# Side-chain preferences of a nanobody against a HicA family toxin

The target is a type II toxin-antitoxin system HicA family toxin from Calditrichota, or possibly one domain of it.

Target sequence: MPESAVTRIPRIEHRKVLKAFRALGYSEDLNTPDITVLRQNAFPFRRITIPNNPAISTELIRLYLLDLKIDFEVFYNFLEAEKP

Starting nanobody, numbered sequentially like the target: DVQLVESGGGVVQPGGSLRLSCVASGYISSRLYSGWYRQAPGKEREKVAHIFPVGFADYADSAKGRFTISRDESKNTVYLQMNSLRPEDTAAYYCRAFFPRSGTEYWGQGTLVTVSS

Computed backbone of the complex, before any changes:
């Protein structure tokens, strides 16, 4: 079966990842040279750690979304909504 | 309080293997952003591998294909399996863990790995 174009994107720009999570109700909680911590604005106040690489592995993002119970397609729509 | 204790270092011949362990005490969650760094004599400390809370592993180019980072939550332990060791892997290896709530990072004391014939 052919994979959708969405499932074949290996990396996502760091800024787009942060913007998508902000739209999903997360805020920057901490910044260090090698990581940014995002914290959910509402209960259960979950935290995720994003590496400060220019491009973030989609596999890492998918694993976080699974753990957070966020549909990947919902997340990906926020990425596309931030188009120039 | 949190302590990270590394073990498993030693002397091996080229092509050999070692498994390093990093046991966390005082804080029982091994789901932290954590990993391994190394510092060879006369060189800057460099990243080797990291493991994320969700189990994703990231490696420096020098480690890819030879080293594997993993976690055993039941033992509060992070491992670094090092295969196909080379003389240039000789270094002190340090475990690092990061507490996202406080921004505090913890380092172990280091364990020495020597690869020589």
């Amino acid at each position: 079966m052919p994979e959708s174009a969405v499932t074949r994107i290996p990396r996502i720009e760091h800024r787009k990842v942060l913007k998508a999570f902000r739209a999903l109700g997360y805020s920057e909680d901490l910044n260090t040279p090698d990581i940014t911590v995002l914290r959910q604005n509402a209960f259960p106040f979950r935290r995720i750690t994003i590496p400060n690489n220019p491009a973030i592995s989609t596999e890492l993002i998918r694993l976080y979304l699974l753990d957070l119970k966020i549909d990947f397609e919902v997340f990906y729509n926020f990425l596309e909504a931030e188009k120039p | 309080d949190v302590q990270l204790v590394e073990s498993g270092g030693g002397v091996v011949q080229p092509g050999g293997s070692l498994r390093l362990s990093c046991v966390a005490s005082g804080y029982i969650s091994s789901r932290l952003y954590s990993g391994w760094y190394r510092q060879a004599p006369g060189k800057e400390r460099e990243k080797v591998a990291h493991i994320f809370p969700v189990g994703f592993a990231d490696y420096a180019d020098s480690a890819k294909g030879r080293f594997t980072i993993s976690r055993d939550e039941s033992k509060n332990t992070v491992y670094l399996q090092m295969n196909s060791l080379r003389p240039e892997d000789t270094a002190a290896y340090y475990c690092r863990a990061f507490f996202p709530r406080s921004g505090t990072e913890y380092w172990g004391q280091g364990t020495l790995v020597t690869v020589s014939s």

All structures and binding outcomes described here are computed, and none has been measured.

## Contacts with the target's strands

The replacement Tyr33→Phe, in the binder's CDR1, is predicted to make it bind much more tightly. Both rings lie against the target's Ile35 and Thr49, so the contacts alone do not explain the gain. Only a hydroxyl is removed, which suggests that an unpaired polar group is costly on this largely nonpolar patch. The mutant becomes the parent, the design on which further replacements are made and against which they are judged.

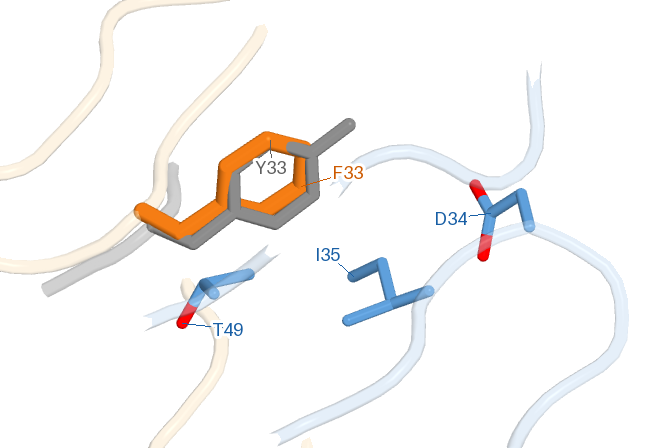
Tyr33→Phe beside the target's Asp34, Ile35 and Thr49, with the old side chain in gray, the new one in orange and target residues in blue. Dashes in these pictures mark polar contacts in a single prediction; some don't hold up in repeat predictions, and the text doesn't count them.

As far as predicted binding goes, Pro100→Tyr in CDR3 is detrimental. Proline rests on the target's Val37, whereas tyrosine also reaches its Arg47 and forms a hydrogen bond to its Thr49, which the binder's Phe52 now touches too. In exchange, the binder's Phe98 leaves Val37 and its Arg101 leaves Arg47. The larger side chain seems to gain contacts at its neighbours' expense, and the parent is kept.

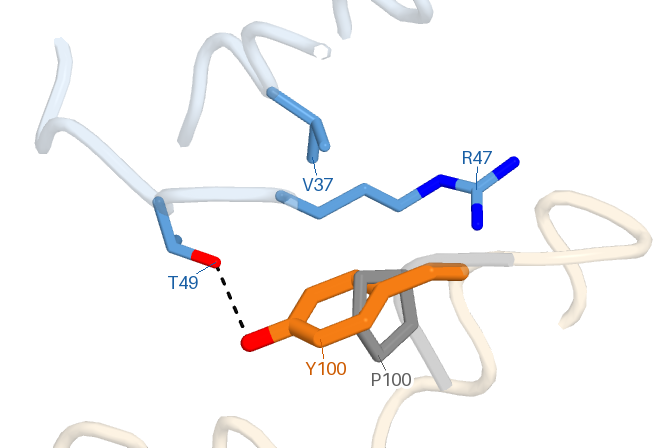
Pro100→Tyr with the target's Val37, Arg47 and Thr49.

## The helical face and the base of CDR3

The Val54→Ile mutant falls far short of the parent in modelled binding. Valine, in CDR2, sits against the target's helical residues Leu63, Tyr64 and Asp67, but with isoleucine no reliable bound arrangement emerges. The site may lack room for even one more carbon, so valine stays.

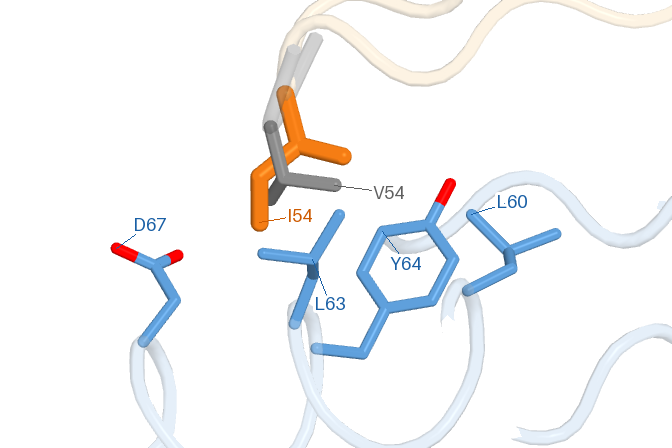
Val54→Ile near the target's Leu60, Leu63, Tyr64 and Asp67.

With Glu105→Asp, toward the base of CDR3, the nanobody is expected to bind more tightly. Neither residue makes lasting contact with the target, and the interface offers no explanation. A shorter side chain of the same charge might influence how the loop sits, but this is conjecture. Asp105 joins Phe33 in the parent.

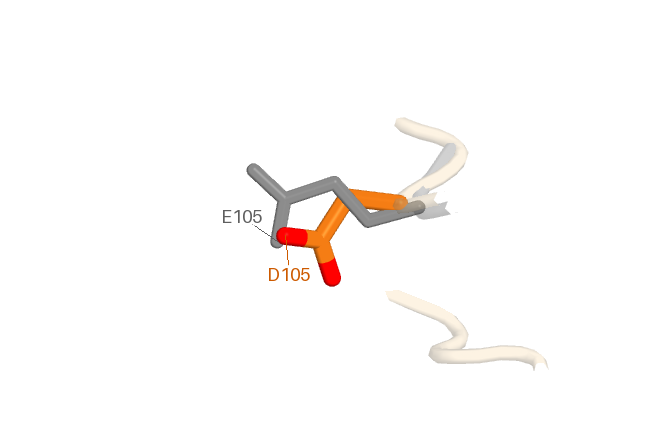
Glu105→Asp, with no target residue close enough to be drawn.

On this updated parent, Pro100→Tyr is detrimental to computed binding. Tyrosine again extends proline's contact with the target's Val37 to Arg47 and a hydrogen bond with Thr49. The binder's Phe52 gains Thr49 and its Phe98 trades Val37 for the target's Leu30, while its Arg101 loses Arg47. The recurring rearrangement suggests that a new hydrogen bond does not repay the disturbance to the loop, and proline is retained.

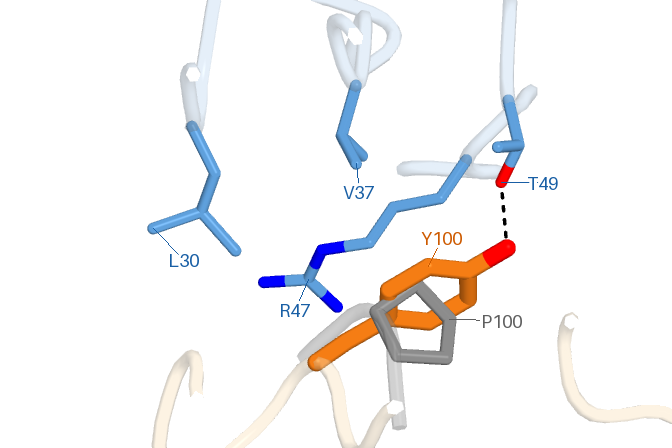
Pro100→Tyr with the target's Leu30, Val37, Arg47 and Thr49.

Made on the same parent, the Val54→Ile mutant greatly underperforms it in predicted binding. This time a bound arrangement is obtained, with isoleucine meeting the target's Leu63, Tyr64 and Asp67 just as valine does. The unchanged partners do not account for the loss, although a snug site that tolerates extra volume poorly would fit both results. The replacement is discarded.

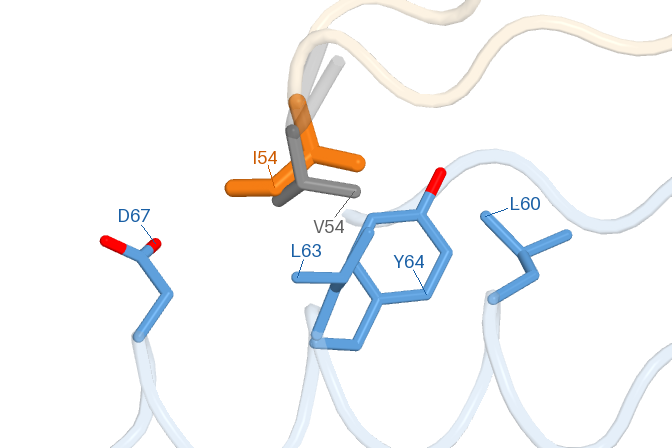
Val54→Ile against the target's Leu60, Leu63, Tyr64 and Asp67.

## Charged residues at the interface

Arg31→His in CDR1 gives a nanobody predicted to bind more loosely. In the parent, arginine forms a salt bridge with the target's Asp67, whereas histidine holds no persistent contact. Being shorter and mostly uncharged at neutral pH, histidine probably offers neither the reach nor the charge that this carboxylate needs. Arg31 remains.

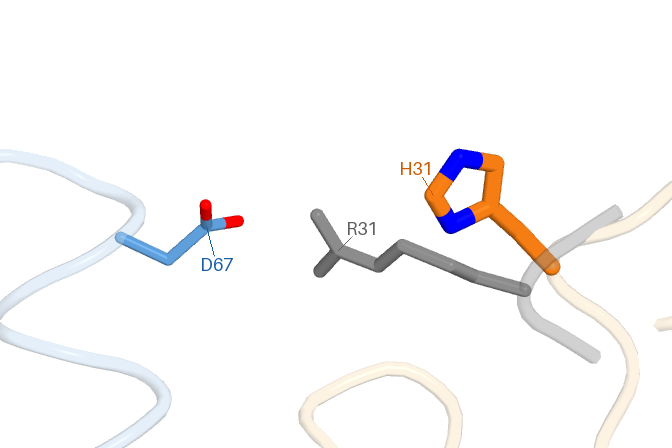
Arg31→His and the target's Asp67.

For modelled binding, Arg101→Asp in CDR3 is strongly detrimental. Arginine lies against the target's Arg47 despite their like charges, yet the oppositely charged aspartate only grazes it. The binder's Phe98 also exchanges the target's Thr32 for Leu30, and the binder's Arg31 comes close to the target's similarly charged Arg46. Packing by the long arginine side chain may be worth more than the repulsion costs, and the parent is unchanged.

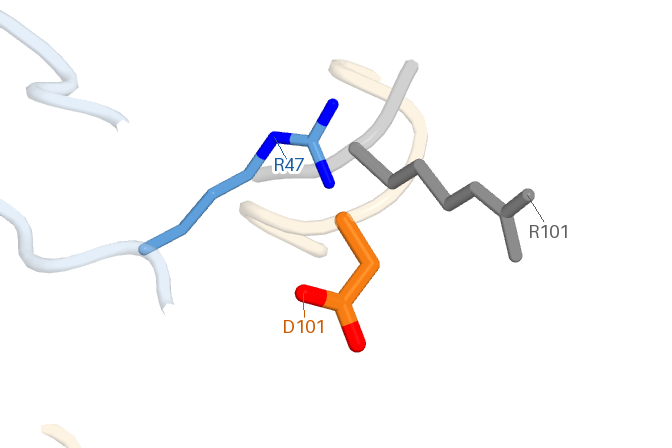
Arg101→Asp and the target's Arg47.

## Prolines and glycine in the binding loops

The computed binding of the Pro53→Gly mutant is far below the parent's. This CDR2 proline only brushes the target's Tyr64, yet glycine leaves the complex without a dependable pose. Proline restricts the backbone and glycine frees it, so the residue may matter chiefly for positioning the binder's Phe52 and Val54 on either side. Proline is kept.

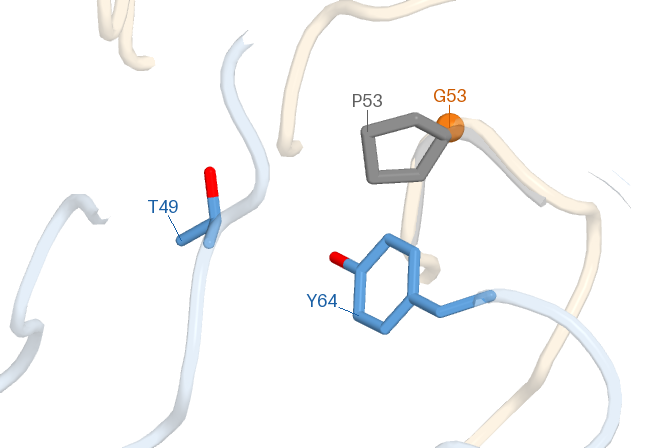
Pro53→Gly near the target's Thr49 and Tyr64.

Gly103→Asp in CDR3 is expected to loosen binding greatly. Glycine scarcely meets the target's Leu30, while aspartate presses against it and the binder shifts on the target. The binder's Phe98 loses the target's Val37, and its Arg101 no longer lies against Arg47. A side chain here plausibly crowds the leucine or strains the loop, and the mutant is set aside.

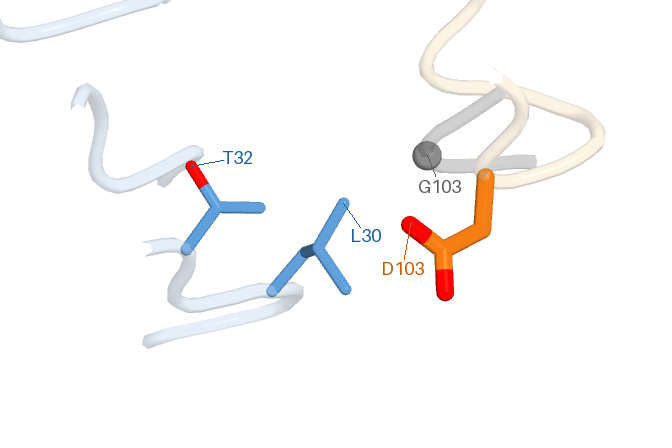
Gly103→Asp beside the target's Leu30 and Thr32.

In terms of predicted binding, Pro100→Phe is highly detrimental. Like tyrosine, phenylalanine adds the target's Arg47 to proline's contact with Val37, and the binder's Arg101 stops packing there. It cannot form the hydrogen bond to the target's Thr49, which may be why its penalty is larger than tyrosine's. The parent keeps its proline.

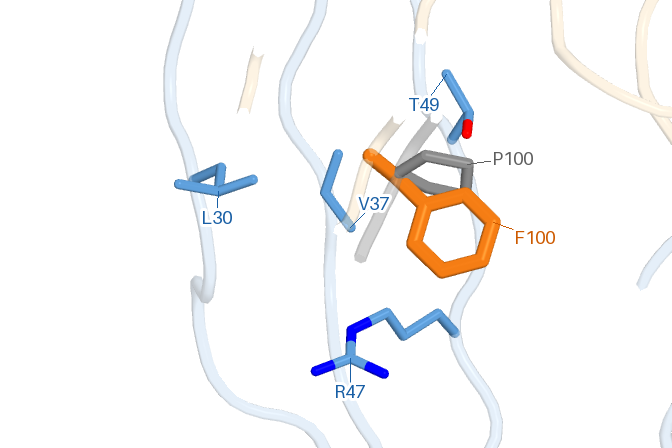
Pro100→Phe with the target's Leu30, Val37, Arg47 and Thr49.

The Pro100→Arg mutant trails the parent by a wide margin in modelled binding. Proline's contact with the target's Val37 gives way to a complex with no trustworthy arrangement. Arginine, tyrosine and phenylalanine are all bulkier than proline and lack its backbone constraint, and either difference could underlie their shared penalty. This replacement is also dropped.

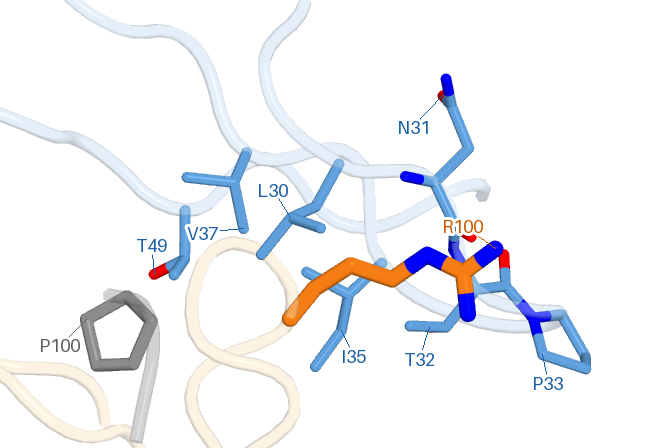
Pro100→Arg, laid onto the parent's pose, with the target's Leu30, Thr32, Ile35, Val37 and Thr49 among the residues drawn.

With Gly103→Asn, the nanobody is predicted to bind much more loosely. Asparagine turns glycine's marginal contact with the target's Leu30 into a full one, and the binder's Phe98 also reaches that leucine. Since the neutral amide incurs a large penalty just as aspartate does, charge is unlikely to be the main cause. Glycine, which stays, seems to suit the available space or the loop's backbone shape.

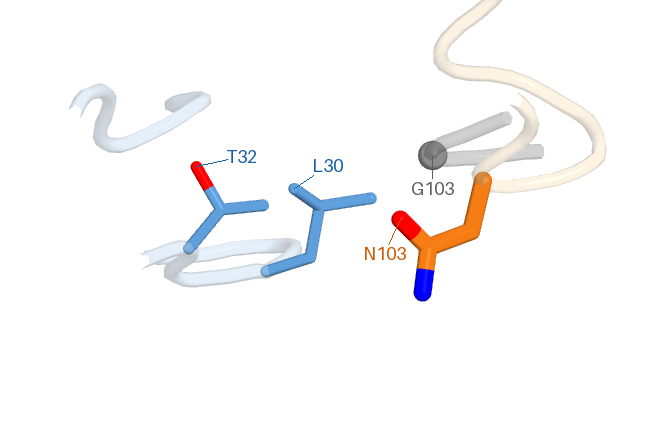
Gly103→Asn beside the target's Leu30 and Thr32.

## CDR2 against the target's Pro51 and helix

As far as computed binding is concerned, Phe52→Tyr is beneficial. Both rings lie on the target's Pro51 and Leu60, and no new hydrogen bond appears to explain the gain. The hydroxyl may find a comfortable, partly exposed position while the ring preserves the nonpolar contact. Tyr52 is carried into the parent alongside Phe33 and Asp105.

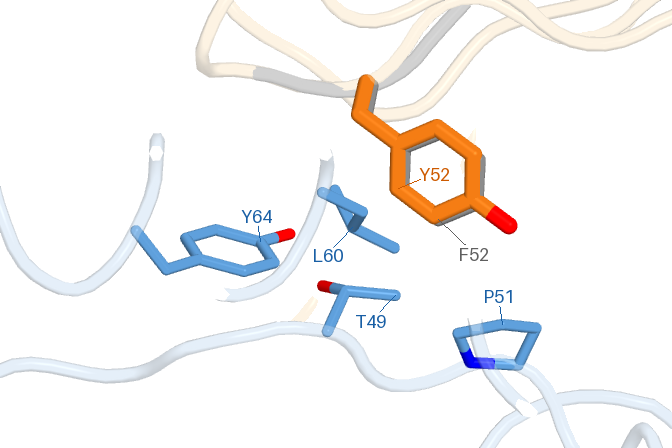
Phe52→Tyr among the target's Thr49, Pro51, Leu60 and Tyr64.

The Pro53→Tyr mutant is predicted to bind far less well than this parent. Where proline lightly touches the target's Tyr64, tyrosine yields no credible pose. Both a very small and a large substitute thus have the same effect, which points to loss of proline's backbone constraint more than to size alone. Pro53 is retained.

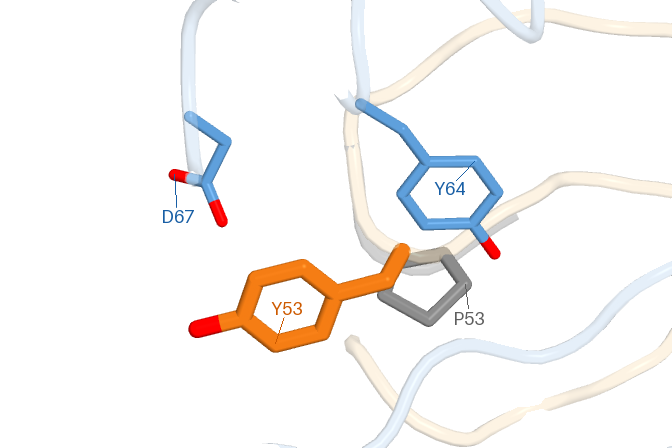
Pro53→Tyr, laid onto the parent's pose, near the target's Tyr64 and Asp67.

Tyr52→His is expected to make the nanobody bind much more loosely. Tyrosine covers the target's Pro51 and Leu60, but with histidine the complex cannot be placed reliably. The smaller, more polar imidazole probably covers these nonpolar residues less well than either six-membered ring, and tyrosine stays.

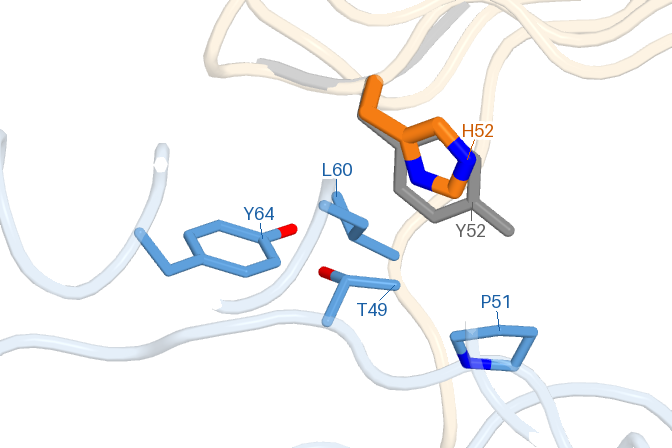
Tyr52→His, laid onto the parent's pose, among the target's Thr49, Pro51, Leu60 and Tyr64.

## What the target asks of a binder

The best design overall carries Tyr33→Phe/Phe52→Tyr/Glu105→Asp. It is predicted to bind far better than the starting nanobody, through a confidently modelled interface.

Its sequence is: DVQLVESGGGVVQPGGSLRLSCVASGYISSRLFSGWYRQAPGKEREKVAHIYPVGFADYADSAKGRFTISRDESKNTVYLQMNSLRPEDTAAYYCRAFFPRSGTDYWGQGTLVTVSS

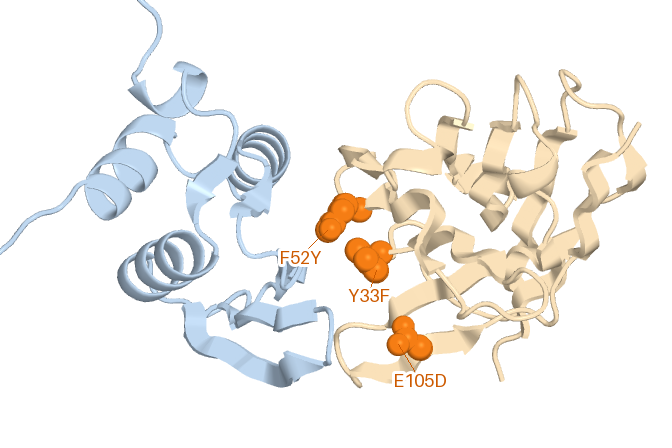
The final complex, with the target in pale blue, the binder in pale orange and side chains that differ from the start as orange spheres.

On the target's strands, the predictions favor a ring without a hydroxyl at binder position 33, against Ile35 and Thr49, and the compact Pro100 against Val37. On the target's Pro51 and Leu60 they favor a six-membered ring at position 52, preferably tyrosine. Against the helical Leu63, Tyr64 and Asp67, they favor valine at position 54.

They also favor keeping the binder's Arg31 for its salt bridge with Asp67 and its Arg101 against Arg47. Off the interface, Asp105 is preferred to glutamate for reasons that remain unclear. Three other binder residues support the modelled interface but are untested: Phe56 on the target's Ser57, Glu59, Leu60 and Leu63, Phe98 on its Thr32, Ile35 and Val37, and Arg96 in a salt bridge with its Asp34.

The predictions disfavor added bulk at binder positions 54, 100 and 103, histidine at 31 or 52, charge reversal at 101, and loss of the proline at 53. In these models, the target rewards small adjustments that preserve the existing fit, and replacements that add contacts while disturbing their neighbours are best avoided.